The starting design is a 79-residue helical minibinder set against a DUF3052 domain-containing protein from Bacteroidota.

Target sequence: MKTLLEKLNYKGQSRIAVINSEKNFNLASSKEVKGIQIDNEIDQRFPYGFMMIFVKGLKDVEKYTPLALHNLTTDGVLWFCYPKKTSSNFSADIDRDHGWKALNEMDFYGIRMVSVDDDWSALRFRNKKFIKSTSDRFPK

Starting design: MEEFRKKLKRYIKLYFAYSGLSPEIVEKLISKIIESLEKGESEEEMVKELKKILPGYPDFQIEFLVMMAKSKYEKYLKQ

Predicted structure:
Amino acid sequence: MKTLLEKLNYKGQSRIAVINSEKNFNLASSKEVKGIQIDNEIDQRFPYGFMMIFVKGLKDVEKYTPLALHNLTTDGVLWFCYPKKTSSNFSADIDRDHGWKALNEMDFYGIRMVSVDDDWSALRFRNKKFIKSTSDRFPK
Amino acid sequence: MEEFRKKLKRYIKLYFAYSGLSPEIVEKLISKIIESLEKGESEEEMVKELKKILPGYPDFQIEFLVMMAKSKYEKYLKQ
Repeated sequence: MKTLLEKLNYKGQSRIAVINSEKNFNLASSKEVKGIQIDNEIDQRFPYGFMMIFVKGLKDVEKYTPLALHNLTTDGVLWFCYPKKTSSNFSADIDRDHGWKALNEMDFYGIRMVSVDDDWSALRFRNKKFIKSTSDRFPK
Repeated sequence: MEEFRKKLKRYIKLYFAYSGLSPEIVEKLISKIIESLEKGESEEEMVKELKKILPGYPDFQIEFLVMMAKSKYEKYLKQ
């Protein structure tokens, strides 16, 4: 069974960003994260190879898109996490196909969705240069 | 070309939203990018020229800017 880090395509980066998460969010066990620096705010001087950005609405997507993209390494792993429609604790007008204009305008498209927990889905974004076909992205 | 210039300005402002670029630097970037695109300069040459305008910025940010600009220009030419 894959861990959440494995599902999220974590590649061993020693410093990652997990931004705007709920206080009780647990990315991984203490053993799995040993030796990993996890920033809860983006250090604008650091190039991240792995980022998770939690968003609850279009304002969050607009706020975090430029900060994320400016600090993301070439083809770095970028996840935007949003509330599931089935969540009893959170809601947002965002889903796999909608709410991502800020990213789409910068040529970033969702390519894979992963369940984080009962409340949150994660959508991986890549630059279209690295996406083989429009059939491999959301929205198509 | 005027529409493309406006869109390019928007993309540059978005990407550098937290960098505090002056309006003068933004206009220099736009003018140089458009000049390079019209001449058909390589990505490598464009990166070299833009680094002169943005000294001290890491290469991956300049490379992203060039990649995005070329992508948007190709789309503009196909419409």

Every structure here is computed, and every binding outcome is inferred from those models without any measurement.

The binder's first helix and the loop after it lie across the target's Pro66, Leu67, Leu69, His70 and Met106. Its fourth helix also meets the target's His70 and Met106, and reaches Asp107, Phe108 and Lys129. Salt bridges join binder Arg10, Glu43 and Lys72 to target Glu105, Lys129 and Asp107, respectively. Each candidate is built on the working design, meaning the best so far, beginning with this one.

Under Leu14→Ala and Met68→Lys, predicted binding to the target is far worse. Binder Leu14, in the first helix, rests on target Met106, while binder Met68, in the fourth, only grazes target Asp107. The candidate cannot be placed reliably, so its contacts are unknown. Lost hydrophobic bulk is a plausible cause, but the blame cannot be assigned to either mutation.

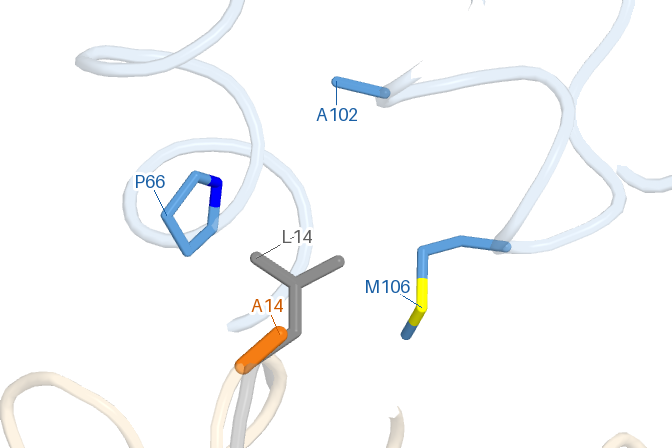
Leu14→Ala is laid onto the earlier pose, with the old side chain gray, the new one orange, and target Pro66, Ala102 and Met106 blue. Each close-up shows one of several predicted models, with close polar atoms joined by dashes; the text goes by what most predictions agree on, which may be fewer bonds.

Tyr18→Lys, compared with the working design, is predicted to reduce affinity. The loop tyrosine covers target Pro66 and Leu67 and hydrogen-bonds to the backbone of target Lys63. Lysine lies against target Gln44 and Leu67 instead, and binder Ala17 also leaves the proline. New contacts with target Thr73 and Thr74 apparently cannot make up for losing a broad ring over this nonpolar patch.

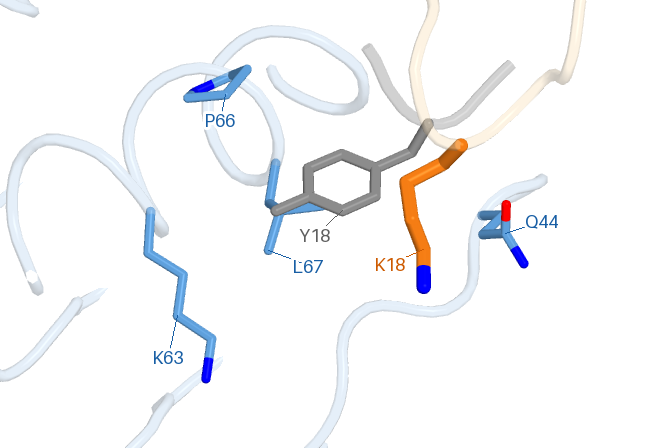
Tyr18→Lys is shown with target Gln44, Lys63, Pro66 and Leu67.

Tyr15→Phe with Ser19→Gln, versus the working design, gives much weaker modelled binding. Without its hydroxyl, the first-helix ring keeps target His70 and Met106 but loses Leu69. In the loop, glutamine retains serine's hydrogen bond to target His70 and adds another to Gln44, while binder Ala17 comes off target Pro66. The lost packing may outweigh the added polar contacts, though either mutation could be responsible.

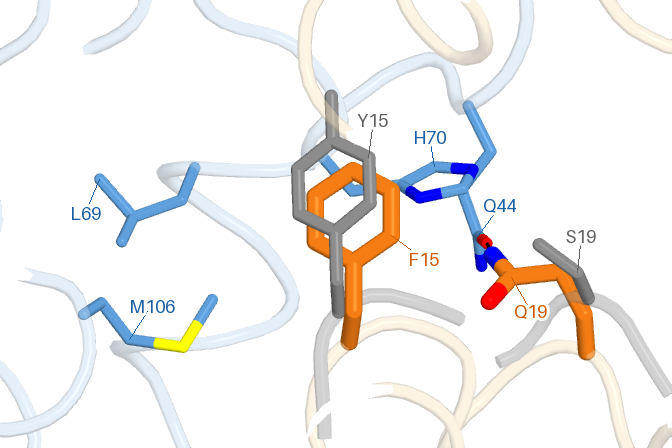
Tyr15→Phe and Ser19→Gln appear with target Gln44, Leu69, His70 and Met106.

Glu43→Gln and Met68→Ala are expected to leave the binder holding the target less tightly. Neutral glutamine gives up the third helix's salt bridge to target Lys129, and alanine loses methionine's faint touch on target Asp107. Packing on target Leu69, Leu72 and Met106 also thins. The missing charge is a reasonable suspect, although this pair does not isolate it.

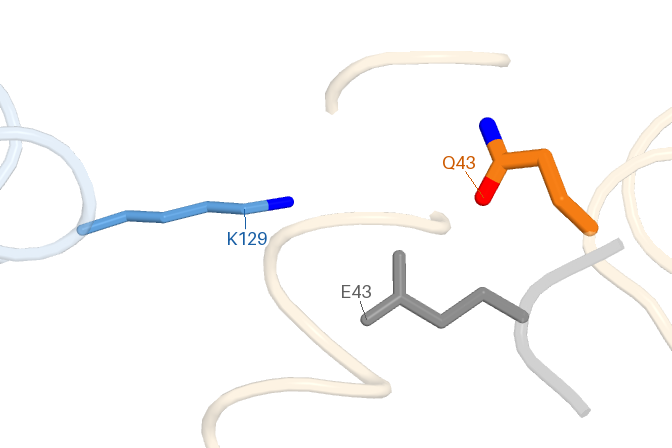
Glu43→Gln is shown beside target Lys129.

Judged against the working design, Gln61→Lys with Lys72→Gln confers diminished predicted binding. Both sit in the fourth helix. Binder Gln61 hydrogen-bonds to the backbone and side chain of target His70; lysine keeps the side-chain bond and reaches target Gln44 and Asn71. At binder position 72, glutamine reduces the salt bridge with target Asp107 to a hydrogen bond and releases the backbone of target Glu105. Either exchange could be costly.

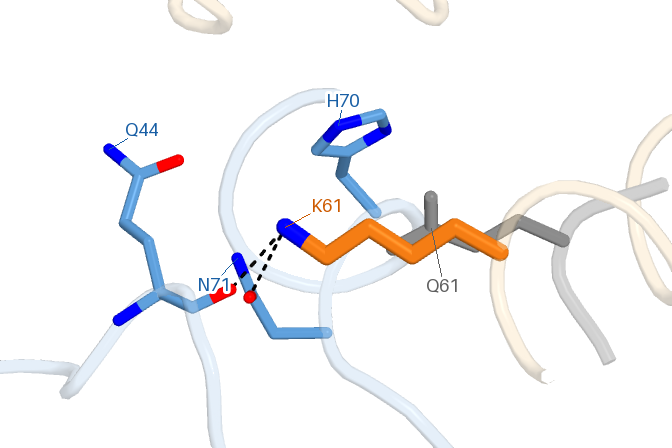
Gln61→Lys appears among target Gln44, His70 and Asn71.

Put simply, Lys72→Arg makes the modelled binder stick more tightly, and this candidate becomes the working design. Arginine keeps lysine's salt bridge to target Asp107 and its bond to the backbone of target Glu105. Elsewhere, binder Tyr18, Gly56 and Tyr57 gain hydrogen bonds to target Gln44, Arg45 and His70, while some contacts of binder Tyr15, Tyr18 and Ser19 lapse. A positive charge suits this acidic spot, but the unchanged local contacts do not explain the gain.

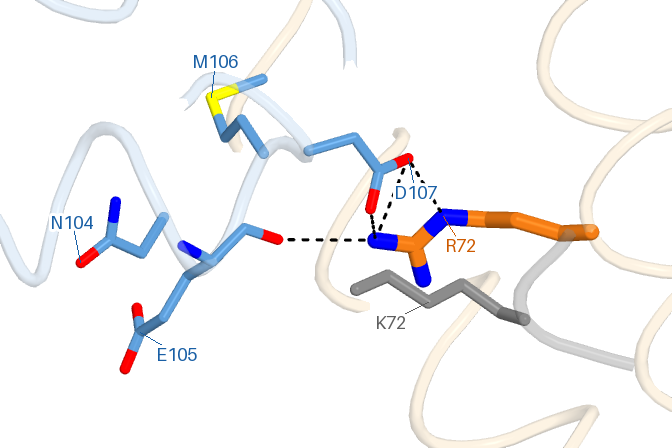
Lys72→Arg is shown with target Asn104, Glu105, Met106 and Asp107.

Under Tyr11→Val and Val66→Ala, computed binding is better, and both mutations are carried forward. In the first helix, valine meets target Met106 as tyrosine does, while binder position 66, in the fourth, has no lasting target contact in either form. Binder Tyr15 recovers target Leu69, binder Tyr18 returns from target Gln44 to the Lys63 backbone, and binder Phe64 settles on target Met106, although binder Tyr57 loses its hold on target His70. Smaller side chains may let the helices seat better, but the separate contributions are unknown.

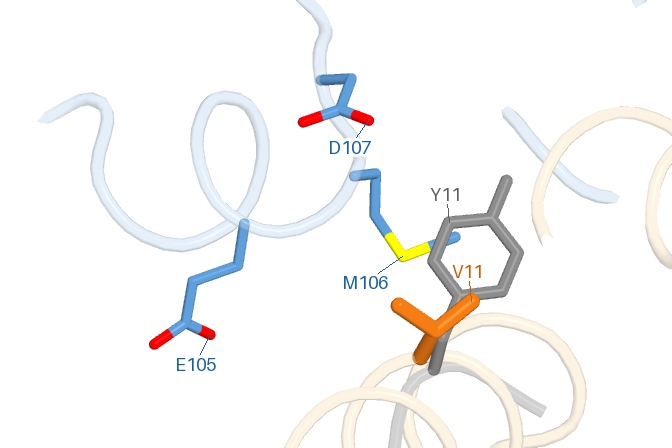
Tyr11→Val appears beside target Glu105, Met106 and Asp107.

Ser71→Val with Arg72→Lys, compared with the working design, is predicted to enhance affinity, and both are kept. Where the fourth-helix serine only brushes target Lys128, valine nestles against it and Asp107. The restored lysine keeps arginine's polar contacts and also leans on target Asp107, which gains a salt bridge from binder Lys75. Valine may suit the carbon-rich stems of these charged target residues, though the pair does not show that lysine itself beats arginine.

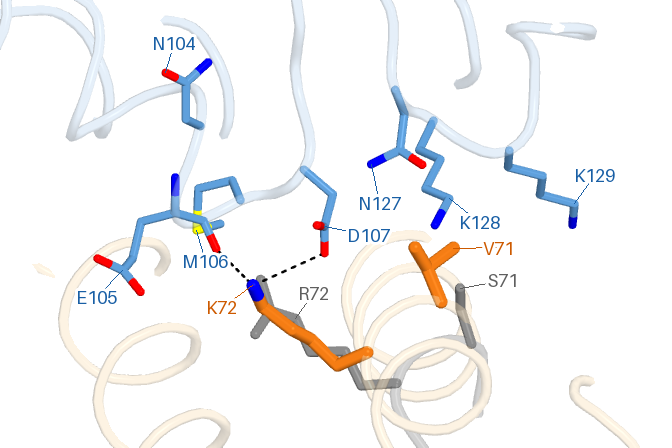
Ser71→Val and Arg72→Lys are shown with target Glu105, Asp107, Asn127, Lys128 and Lys129.

Glu43→Leu, versus the working design, gives far weaker predicted binding. The salt bridge to target Lys129 disappears, and leucine finds no stable partner. Binder Met67 also loses target Asn127 and Phe130. Together with the earlier glutamine candidate, this suggests that a negative charge here secures this end of the interface.

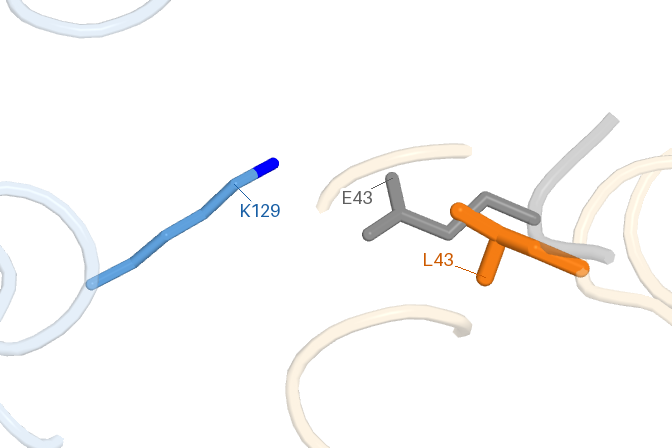
Glu43→Leu is drawn with target Lys129.

Tyr57→Trp and Lys75→Arg are expected to leave the binder attached much less tightly. Either ring at loop position 57 merely skims target His70. In the fourth helix, arginine preserves lysine's salt bridge to target Asp107 and hydrogen bond to Tyr109, but in place of lysine's packing against target Lys128, it brings its charge near that residue and target Arg137. Repulsion is a plausible cause, although the bulkier tryptophan cannot be excluded.

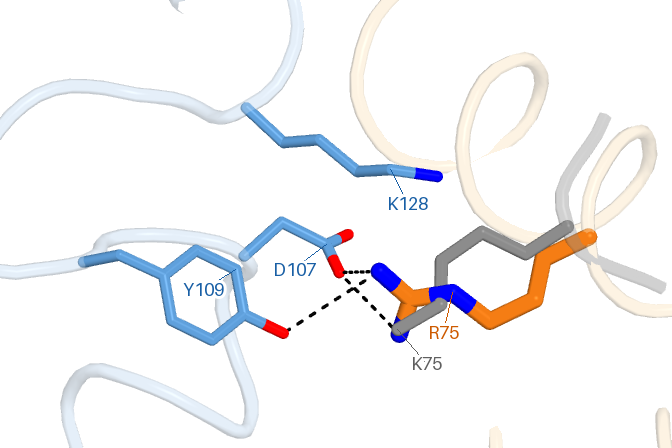
Lys75→Arg appears with target Asp107, Tyr109 and Lys128.

Judged against the working design, Ala17→Lys with Gln61→Leu confers greatly diminished binding in the model, and the binder adopts a different pose. Its loop position 17 trades contact with target Pro66 for a salt bridge to target Glu62. Leucine cannot reproduce glutamine's hydrogen bonds to target His70 and ends up on target Pro66. Those bonds may help set the binder's orientation, but the long lysine could also drive the shift.

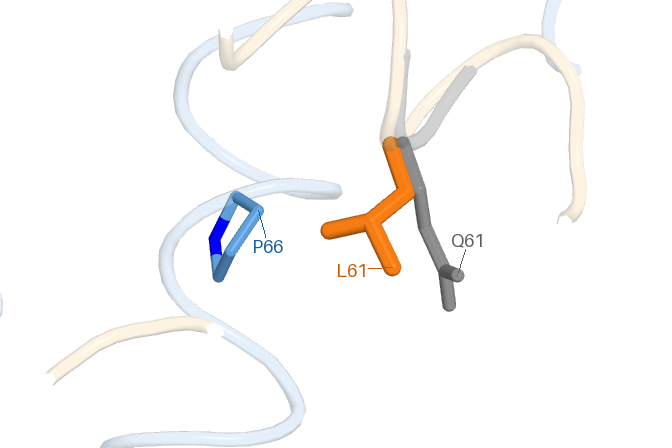
Gln61→Leu is shown near target Pro66, with the old binder laid onto the new pose.

Put simply, Leu14→Asn is predicted to make this binder stick far less tightly. Leucine spans target Pro66, Ala102 and Met106, whereas asparagine keeps only the methionine. The side chains are similar in size and no other contacts change, so the likely problem is a polar amide in a hydrophobic site.

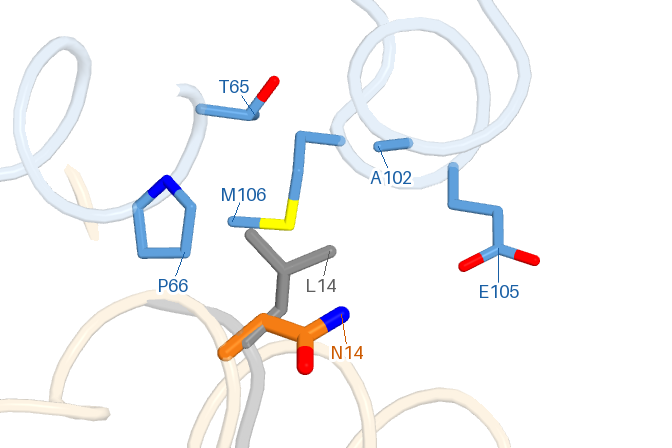
Leu14→Asn appears among target Thr65, Pro66, Ala102, Glu105 and Met106.

Under Tyr15→Trp, modelled binding is far worse. Tryptophan touches target Leu69, His70 and Met106 just as tyrosine does. Binder Val71 gains target Lys129, while binder Ala17 loses target Pro66. The larger ring may disturb the neighbouring loop, but these modest changes do not fully account for so large a drop.

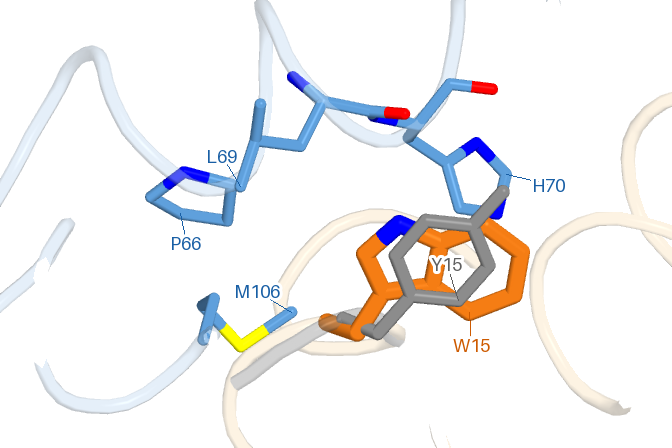
Tyr15→Trp is shown with target Pro66, Leu69, His70 and Met106.

Leu14→Trp, compared with the working design, is predicted to reduce affinity sharply. The ring keeps target Pro66 and Met106 but exchanges Ala102 for Thr65. Binder Phe60 and Phe64 gain packing, while binder Ala17, Met68 and Lys72 lose some. Read alongside the alanine and asparagine candidates, this suggests that the site needs leucine's size and shape as well as its hydrophobicity.

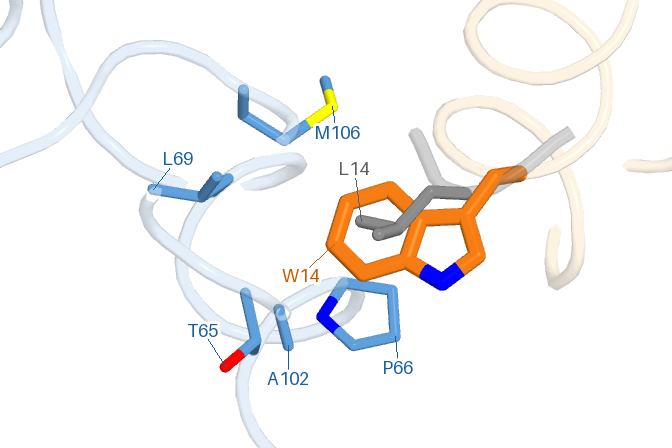
Leu14→Trp is drawn with target Thr65, Pro66, Leu69, Ala102 and Met106.

Ile25→Thr with Lys28→Arg, versus the working design, gives roughly equivalent computed binding, and neither is adopted. Both positions lie in the binder's second helix and make no persistent target contact before or after, which probably explains why the mutations are tolerated.

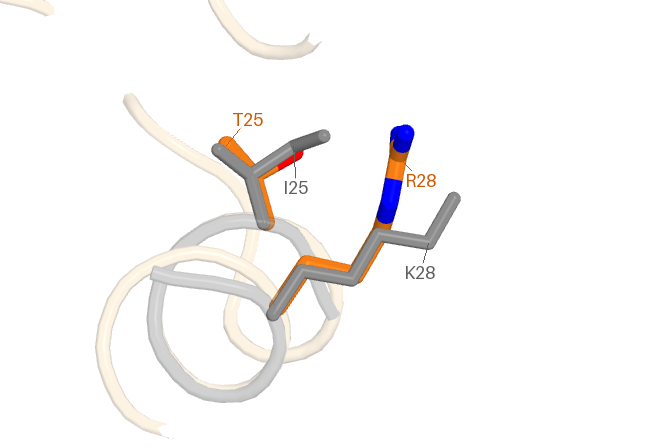
Ile25→Thr and Lys28→Arg are shown with no target residue close enough to draw.

Lys70→Phe is expected to leave the binder holding the target more tightly, and it joins the working design. Neither side chain at this fourth-helix position steadily engages the target. Along that helix, however, binder Phe60, Phe64 and Met68 gain packing on target Leu72, Met106 and Asp107, while binder Val71 and Lys72 lose packing on target Lys128 and Asp107. Phenylalanine may adjust how the helix sits within the binder, but no direct contact explains the gain.

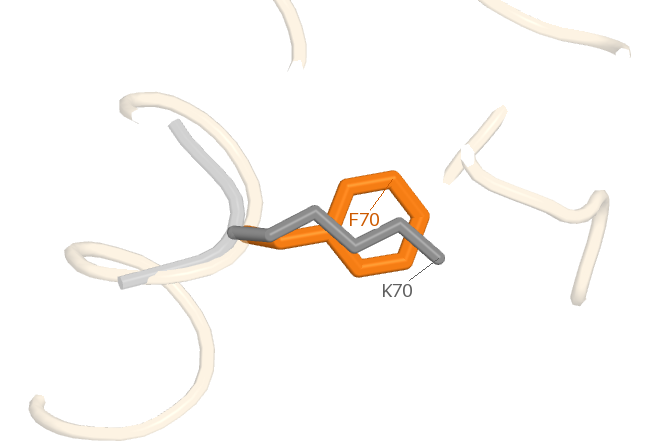
Lys70→Phe is shown without target residues, as none lies close enough.

The best design overall carries Tyr11→Val, Val66→Ala, Lys70→Phe and Ser71→Val, with position 72 back at its original lysine. Its predicted binding is far better than the starting design's, and its interface is modelled with confidence.

Final design: MEEFRKKLKRVIKLYFAYSGLSPEIVEKLISKIIESLEKGESEEEMVKELKKILPGYPDFQIEFLAMMAFVKYEKYLKQ

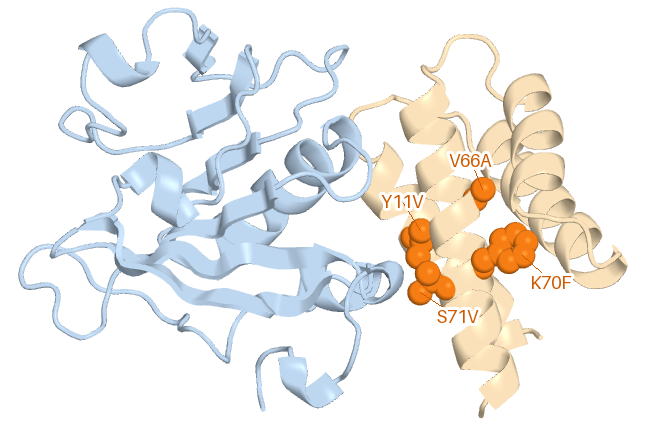
The whole final complex shows the target in pale blue and the binder in pale orange, with side chains that differ from the start as orange spheres.

For this target, the predictions favor closely fitted hydrophobic side chains over its Pro66, Leu67, Leu69 and Met106. On the binder, that means leucine at 14 and tyrosines at 15 and 18, with valine sufficient at 11. Binder Ala17 also seems worth keeping against target Pro66, since several poorer candidates lose that contact. Binder Phe60, Phe64 and Met67 extend the packing, though none is varied here. Target His70 is met by hydrogen bonds from binder Ser19 and Gln61, whose value is suggested only by paired mutations.

Around that core, the predictions favor complementary charge: an acid at binder position 43 for target Lys129, and for target Asp107 a lysine or arginine at binder position 72, with Lys75 and a compact Val71 alongside. They argue against polar or oversized residues at binder position 14, tryptophan at 15, lysine at 18 and loss of the charge at 43. Less certainly, they disfavor arginine at 75, close to the target's own positive charges. Binder positions without direct contacts also deserve attention, since phenylalanine at 70 improves predicted binding from outside the interface.